Variants of an antibody Fv against bacterial ClpS

One target arginine dominated this site, ringed in the starting design by side chains from both antibody chains. It sat on a helix of the bacterial ATP-dependent Clp protease adapter protein ClpS. All structures and binding changes here were computed by a model, not measured.

Target sequence: MSGNNDRREDGSLLTRKRSKTRRPSRFKVLLHNDDFTSMEFVVAVLQQIFHMEGGRATQVMLQVHNTGIGVAGIYPHSIAETKVTQVLSAARRSEHPLQCSMEPE

Starting Fv: VH: QVQLVQSGAEVKKPGASVKVSCKASGYTFIDHLVHWVRQAPGQGLEWMGRIHPKKGTAKYAPRLQDRVTMTRDTSTSTVYMELSSLRSEDTAVYYCARLDLFPLDYWGQGTTVTVSS VL: DVVMTQSPLSLPVTLGQPASISCKSSQSVLENKYVNFLNWFQQRPGQSPRRLIYEGSKRASGVPDRFSGSGSGTDFTLKISRVEAEDVGVYYCMQDFQVPWTFGQGTRLEIK

The two are predicted to dock like this:
Amino acid sequence: MSGNNDRREDGSLLTRKRSKTRRPSRFKVLLHNDDFTSMEFVVAVLQQIFHMEGGRATQVMLQVHNTGIGVAGIYPHSIAETKVTQVLSAARRSEHPLQCSMEPE
Amino acid sequence: QVQLVQSGAEVKKPGASVKVSCKASGYTFIDHLVHWVRQAPGQGLEWMGRIHPKKGTAKYAPRLQDRVTMTRDTSTSTVYMELSSLRSEDTAVYYCARLDLFPLDYWGQGTTVTVSS
Amino acid sequence: DVVMTQSPLSLPVTLGQPASISCKSSQSVLENKYVNFLNWFQQRPGQSPRRLIYEGSKRASGVPDRFSGSGSGTDFTLKISRVEAEDVGVYYCMQDFQVPWTFGQGTRLEIK
């Protein structure tokens, strides 16, 4: 990724001032498997909150079921927080224990 | 297609009970809560409670909890709402409605219950 | 209980003109600064209610884009940009933030 680490740019003859600009982080939104949330509910979450088409939603649901975790989407920080809140709110309303988290891409 | 089909109209005397059914089809019955909402003539909507079809447990509006019972039969994909000790104020249309991710995406056609002396 | 208060209760509107309905809750229905637990339903004469808006501003499937919801926390608005004859009916807001779920009193929209 980033083609150069600033530590490798020793300029004993020329001192280059390093920029500290950091582009906004993007975050994965993750669904976690549990033994009680129905597969149909997970598909509905992926379709209605994350706007996936049915085939793709089914694939991600199966990934969650089979591997324990699935990526529902990748967003800027505030959008990812909104998505996590939407999932947890929908799960609470439906009385499913579905967990949702976010982590840096 | 999701459908909620309710039982027919009822006429009852004060003090009696009424039991309204709501048969679900087109989705996995035990995966969706069913709510009951009623509407007195010319009046607004009143939430009565909800049934958890998988667990068979219910939550009721506090105003009605002493008189309402909600049950289900998983073998027929049917939920029931029973209201006892009927009063004239219970004259209303009774609706069942499904919870998906967001409230009340499909509604039954309504069941008119008339309580008259 | 969360009390939901709508205004106006009666709304005569000329065809093609905009309409606006207010809904105020007695306490905030906003979860974690992002999600409003506020819904709008339409009930046409003789029909069951139909969901129009969920989470304060999101249109349900099949709802025309002339319907929009806005607001947050305790103050919400349903707008119809151009009223059509088929929009006649009663409009209800509802909170699903806490049990018991509660509806506003309804706003009757009529063509004048």

Numbering is sequential along each chain, not by an antibody scheme, and that arginine was target Arg93. Each trial edited the incumbent, meaning the best design so far.

1. With heavy-chain p.Leu33Trp/p.Pro103Tyr, predicted affinity fell sharply. Leu33 in CDR-H1 had rested against target Ser94 and Glu95, and Pro103 in CDR-H3 against target Arg93. The variant could not be placed reliably. The large rings may have crowded this patch, though neither edit was tested alone.

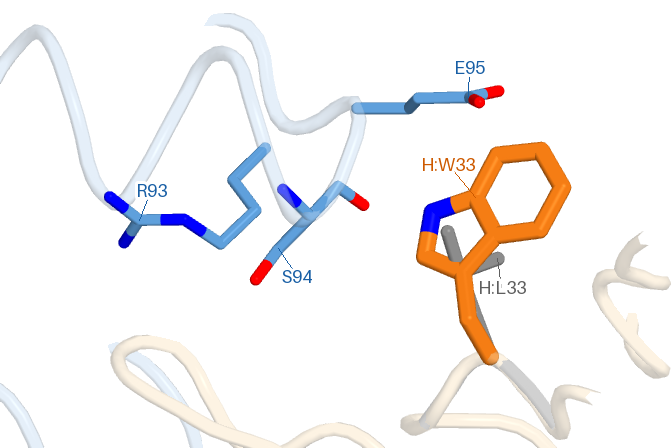
Heavy-chain p.Leu33Trp is overlaid on the earlier pose near target Arg93, Ser94 and Glu95, with the old side chain gray, the new one orange and target residues blue. These views use one predicted model apiece and draw its polar contacts as dashes; the discussion ignores those that don't recur across predictions.

2. After light-chain p.Asn32Gln/p.Phe97Gln, the binder was predicted to hold on about as tightly as the incumbent, which stayed. The longer Gln32 in CDR-L1 settled against target Thr85, which asparagine had only grazed. Position 97 in CDR-L3 merely brushed target Arg92 with either side chain.

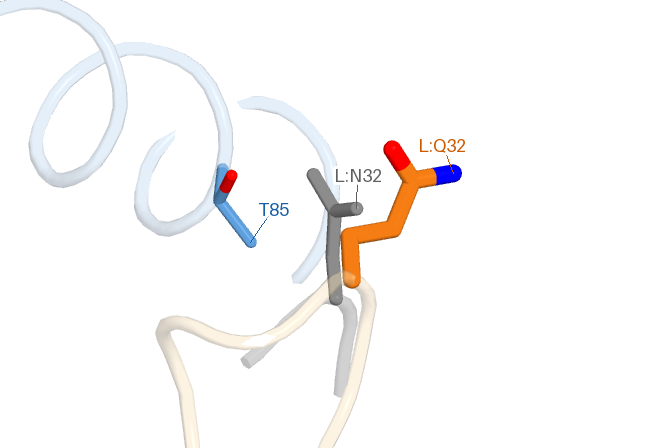
Light-chain p.Asn32Gln is shown beside target Thr85.

3. Next to the incumbent, the light-chain p.Asp96Tyr variant was predicted to bind far worse. Asp96 in CDR-L3 had formed a salt bridge with target Arg93, and tyrosine left the binding mode uncertain. This lone edit suggested that the position needed its negative charge, its small size, or both.

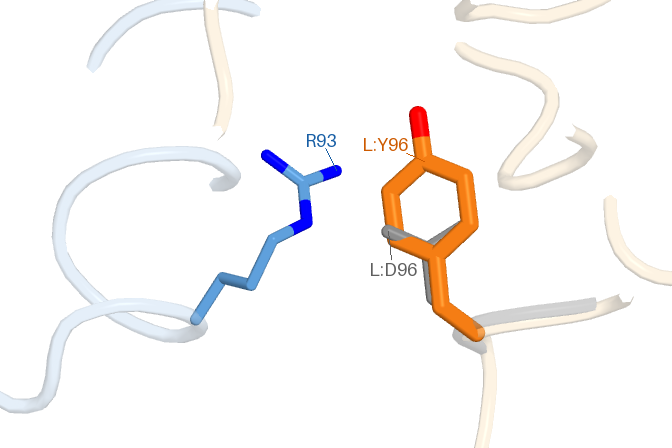
Light-chain p.Asp96Tyr is overlaid on the earlier pose beside target Arg93.

4. When heavy-chain p.Lys59Glu/p.Pro103Asp was introduced, the computed verdict was severe impairment. Lys59 in CDR-H2 had paired with target Glu95, while Pro103 had leaned on target Arg93. No dependable complex emerged. Charge reversal could have turned attraction into repulsion, and losing proline could have loosened CDR-H3.

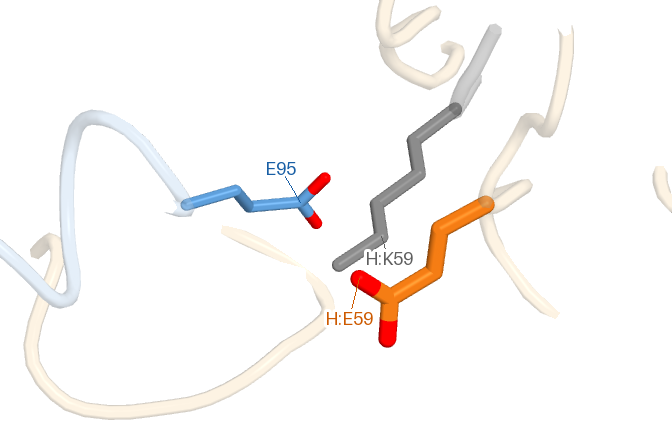
Heavy-chain p.Lys59Glu is shown with target Glu95.

5. With heavy-chain p.Tyr27Asn/light-chain p.Glu55Gln, expected affinity dropped steeply. Tyr27 in CDR-H1 had made no consistent target contact, whereas Glu55 in CDR-L2 had hydrogen-bonded to target Gln86. The variant's placement was uncertain, and since glutamine can also hydrogen-bond, the old contacts did not readily explain so large a loss.

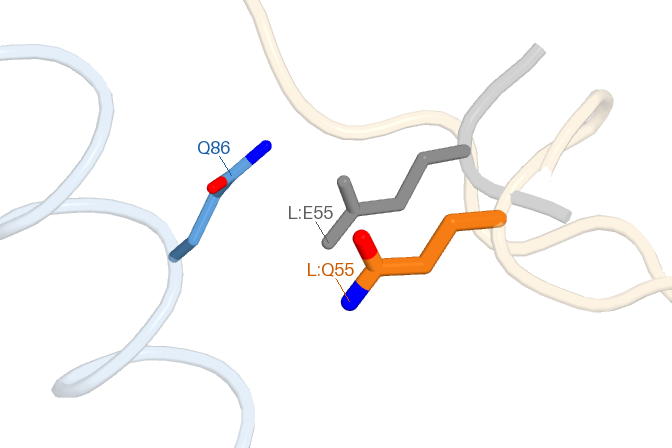
Light-chain p.Glu55Gln is shown with target Gln86.

6. After heavy-chain p.Asp31Tyr/light-chain p.Asp96Trp, the modelled hold was much looser than the incumbent's. Asp31 in CDR-H1 had sat near the like-charged target Glu40, and Asp96 had countered the charge of target Arg93. No trustworthy pose resulted. Given trial 3, losing Asp96 was the likelier cause, and it could have masked any effect at position 31.

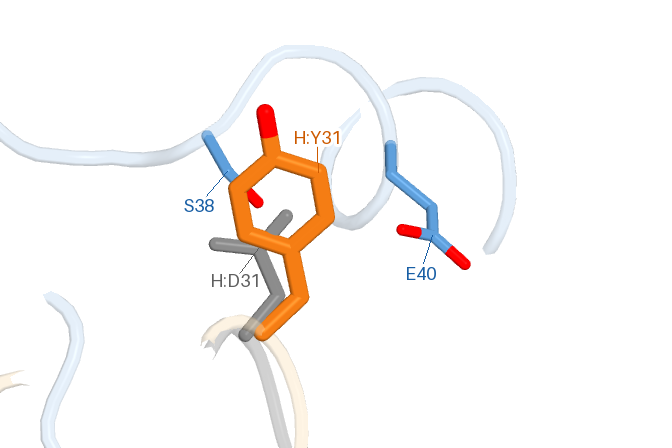
Heavy-chain p.Asp31Tyr is overlaid on the earlier pose near target Ser38 and Glu40.

7. Against the incumbent, the heavy-chain p.Leu33His/p.Phe102Asn variant bound far worse in the model. Leu33 had covered target Ser94 and Glu95, and Phe102 in CDR-H3 had met target Ile49. The new contacts could not be established, but both polar replacements plausibly gave up useful packing.

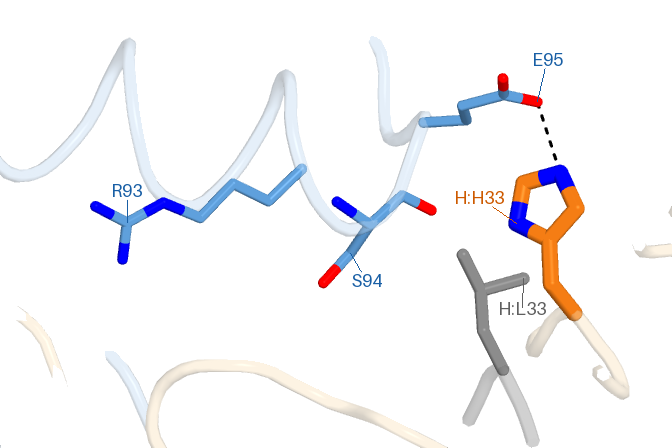
Heavy-chain p.Leu33His is shown near target Arg93, Ser94 and Glu95.

8. For heavy-chain p.Leu99Tyr, the predicted verdict was impairment. The CDR-H3 tyrosine kept leucine's contacts with target Arg93 and Ser94 and added a hydrogen bond to the arginine, which also gained a salt bridge to light-chain Glu55. However, that arginine lost its backbone hydrogen bond with heavy-chain Leu101 and its packing with heavy-chain Pro103, and heavy-chain Asp100 let go of target Gln48. The rearrangement apparently cost more than the new contacts repaid.

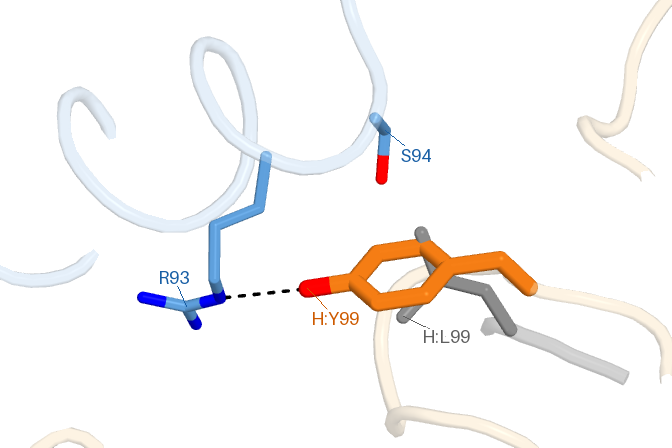
Heavy-chain p.Leu99Tyr is shown with target Arg93 and Ser94.

9. With heavy-chain p.Leu99Ala/p.Phe102Thr, computed affinity fell a long way. Leu99 had lain against target Arg93 and Ser94, and Phe102 against target Ile49. The model found no convincing arrangement, perhaps because shrinking both side chains stripped too much nonpolar surface from CDR-H3.

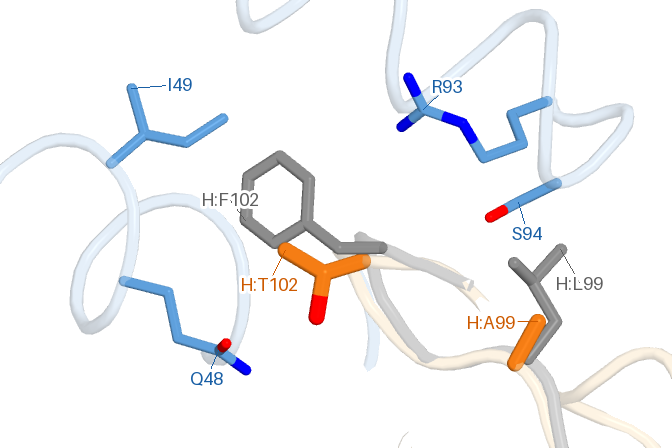
Heavy-chain p.Leu99Ala/p.Phe102Thr is overlaid on the earlier pose with target Gln48, Ile49, Arg93 and Ser94.

10. After light-chain p.Tyr34Trp/p.Phe37Trp, the binder was expected to hold on far more loosely than the incumbent. In CDR-L1, Tyr34 had hydrogen-bonded to target Glu81 and lain along target Thr82 and Thr85, while Phe37 had touched target Ser89 and Arg93. The pose became unreliable. One or both indoles may have been too bulky for this helix face.

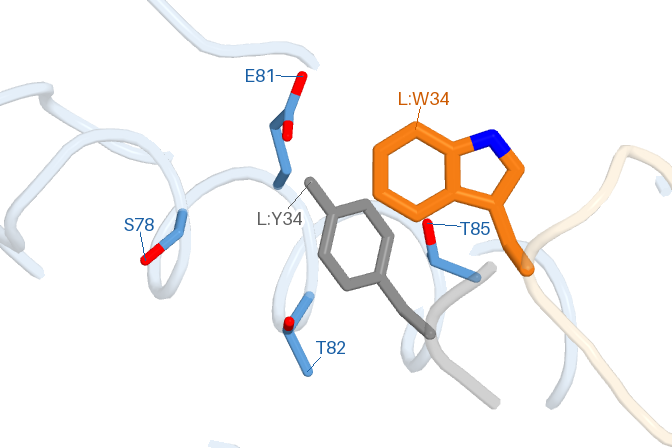
Light-chain p.Tyr34Trp is shown with target Ser78, Glu81, Thr82 and Thr85.

11. Next to the incumbent, the light-chain p.Phe37Tyr variant was predicted to bind about equally well and was not kept. The ring stayed on target Arg93, and the tyrosine hydrogen-bonded to target Ser89 and Arg92. Those bonds may only have repaid the cost of taking a hydroxyl out of water.

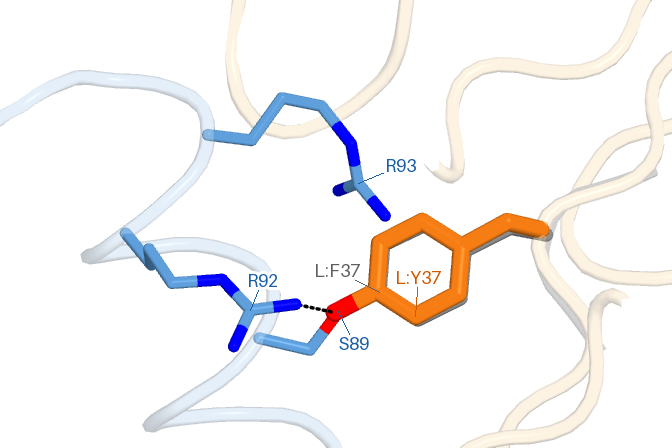
Light-chain p.Phe37Tyr is shown with target Ser89, Arg92 and Arg93.

12. When light-chain p.Phe37Leu/p.Trp101Asp was introduced, the computed verdict was improvement, and this variant replaced the start as incumbent. Leu37 kept contact with target Arg93 but not Ser89, while Asp101 in CDR-L3 gave up tryptophan's packing on that arginine and found no stable partner. Light-chain Glu31 gained a hydrogen bond to target Ser89, light-chain Phe97 a backbone hydrogen bond to target Arg92, and heavy-chain Phe102 contact with target Gln48. Heavy-chain Leu99 lost its packing, and heavy-chain Asp100 its bond to target Gln48. The gain may have come from this wider resettling, and neither edit could be credited alone.

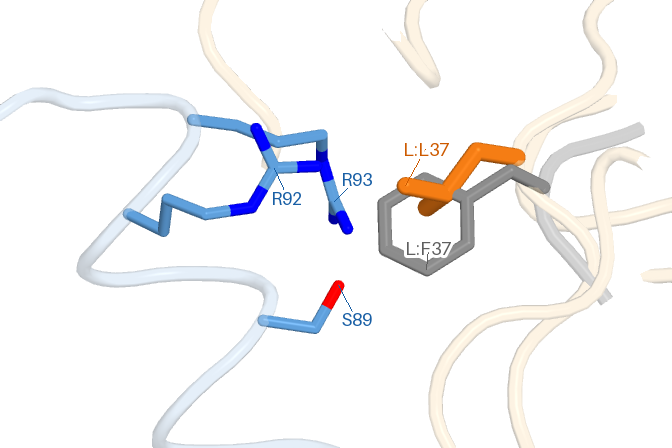
Light-chain p.Phe37Leu is shown with target Ser89, Arg92 and Arg93.

13. With heavy-chain p.Leu33His/light-chain p.Phe97Glu, predicted affinity sank far below the new incumbent's. Leu33 had packed against target Ser94 and Glu95, and Phe97 had made a backbone hydrogen bond to target Arg92. No reliable complex was obtained. A backbone bond can survive a side-chain swap, so suspicion fell on the histidine shared with trial 7, without proof.

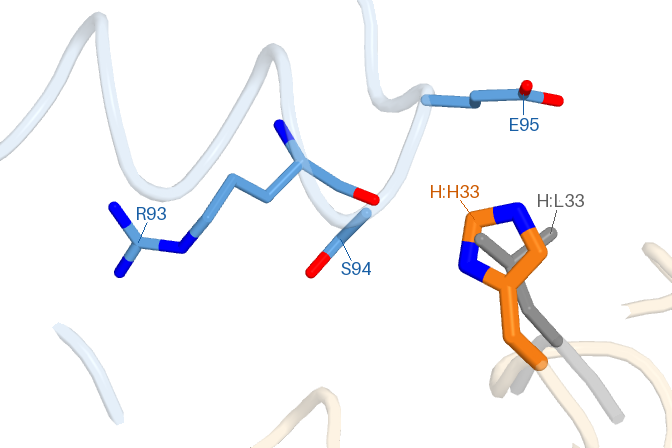
Heavy-chain p.Leu33His is shown beside target Arg93, Ser94 and Glu95.

14. After heavy-chain p.Leu33Asp/p.Phe102Met, the modelled grip was far weaker than the incumbent's. Asp33 only skimmed target Arg93 and Ser94, losing leucine's packing. Met102 made a backbone hydrogen bond to target Gln48, whereas phenylalanine had nestled among target Ala44, Gln48, Ile49 and Ala90. Lost packing probably outweighed gains elsewhere, such as light-chain Glu55 bonding to target Gln86.

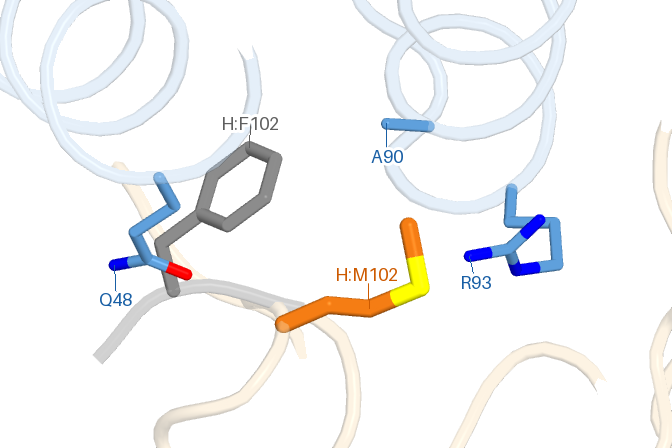
Heavy-chain p.Phe102Met is shown with target Gln48, Ala90 and Arg93, the old binder laid onto the new pose.

15. Compared with the incumbent, the light-chain p.Tyr34Glu variant was predicted to bind worse. Glutamate still touched target Thr82 and Thr85 and hydrogen-bonded to the former, but lost tyrosine's bond and packing with target Glu81. An acid was probably a poor neighbor for that carboxylate.

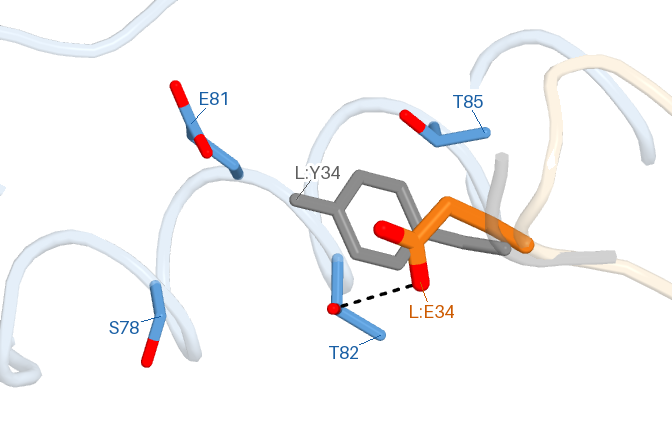
Light-chain p.Tyr34Glu is shown with target Ser78, Glu81, Thr82 and Thr85.

16. For light-chain p.Asn32Glu, the computed verdict was essentially no change, and the incumbent stayed. Like glutamine in trial 2, glutamate turned a glancing touch on target Thr85 into packing, which again seemed to count for little.

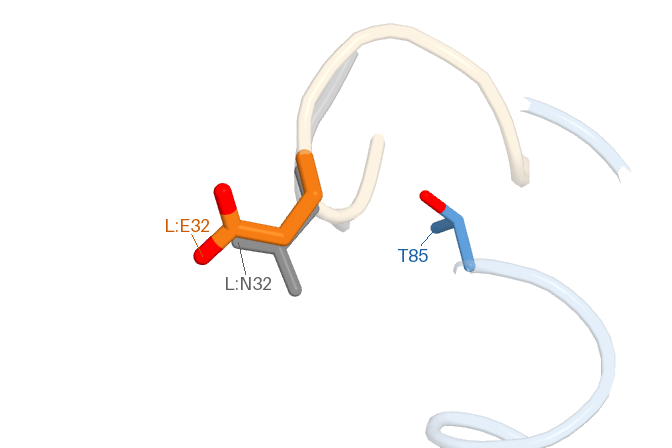
Light-chain p.Asn32Glu is shown beside target Thr85.

17. With heavy-chain p.His52Asn, predicted affinity rose, and the edit was carried forward. His52 in CDR-H2 had simply rested against target Glu95, whereas asparagine hydrogen-bonded to it. The compact amide probably offered the carboxylate a better-placed donor, enough to offset losing the backbone bond between light-chain Phe97 and target Arg92.

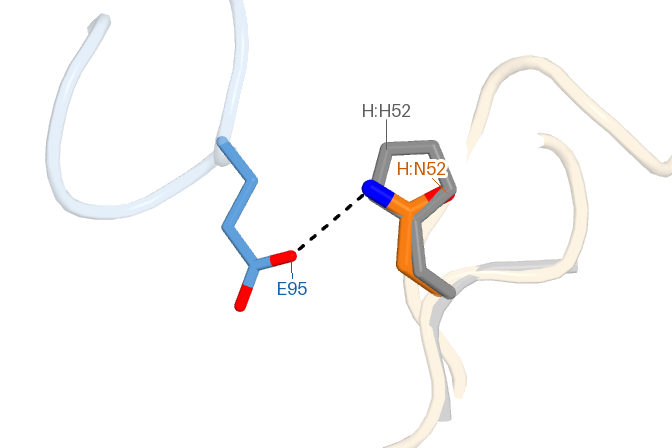
Heavy-chain p.His52Asn is shown with target Glu95.

18. After heavy-chain p.Asp31Asn/light-chain p.Asp101Trp, the binder was predicted to hold on more tightly than the incumbent, and both edits were kept. Asp31 had touched target Ser38 and faced the like charge of target Glu40, to which Asn31 now hydrogen-bonded. The restored Trp101 packed against target Arg93, and heavy-chain Leu99 regained target Arg93 and Ser94. Hydrogen bonds from heavy-chain His32 and Lys54 and light-chain Glu31 were lost. Relieved repulsion, renewed packing or both could have explained the gain.

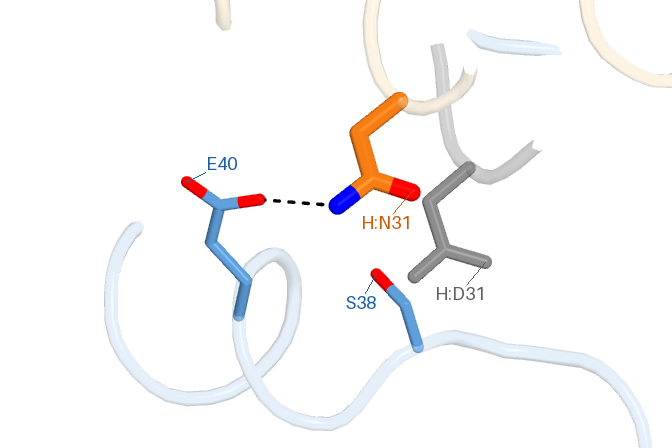
Heavy-chain p.Asp31Asn is shown with target Ser38 and Glu40.

The best design overall came from trial 18 and was predicted to bind far better than the start, with a confidently modelled interface. It carried heavy-chain p.Asp31Asn/p.His52Asn and light-chain p.Phe37Leu, with light-chain position 101 back at tryptophan.

Final Fv: VH: QVQLVQSGAEVKKPGASVKVSCKASGYTFINHLVHWVRQAPGQGLEWMGRINPKKGTAKYAPRLQDRVTMTRDTSTSTVYMELSSLRSEDTAVYYCARLDLFPLDYWGQGTTVTVSS VL: DVVMTQSPLSLPVTLGQPASISCKSSQSVLENKYVNLLNWFQQRPGQSPRRLIYEGSKRASGVPDRFSGSGSGTDFTLKISRVEAEDVGVYYCMQDFQVPWTFGQGTRLEIK

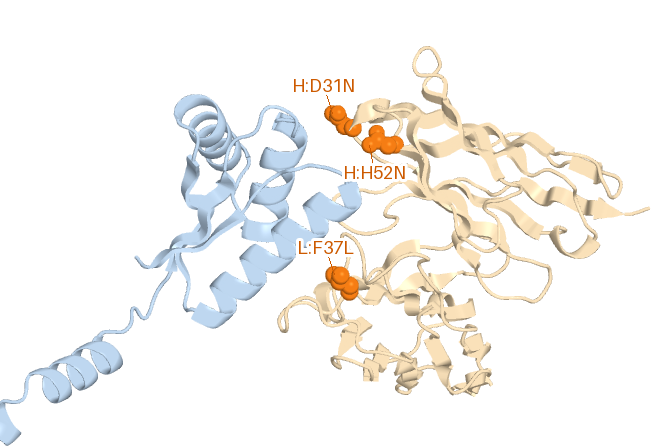
The final complex is shown with the target pale blue, the binder pale orange and side chains that differ from the start as orange spheres.

The predictions favored enclosing target Arg93, with an acid at light-chain 96 and nonpolar packing from light-chain Trp101 and heavy-chain Leu99 and Pro103. Heavy-chain Leu101 and Phe102 covered the hydrophobic patch around target Phe41, Val45 and Ile49. The target's acids suited hydrogen-bond donors or positive charge: heavy-chain Asn31 for Glu40, and heavy-chain Asn52 and Arg50 for Glu95. Along the target helix from Ser78 to Arg92, light-chain Tyr34, Val35 and Leu37 supplied packing, and light-chain Glu31 and Glu55 supplied polar partners. Light-chain position 32 was tolerant.

The predictions argued against an aromatic at light-chain 96, an acid at light-chain 34 and tyrosine at heavy-chain 99. They also favored leaving heavy-chain Leu33, Phe102 and Pro103 alone, although those were only ever changed alongside another edit. Extra hydrogen bonds were not enough by themselves, and looked most useful where a small neutral amide faced a target carboxylate.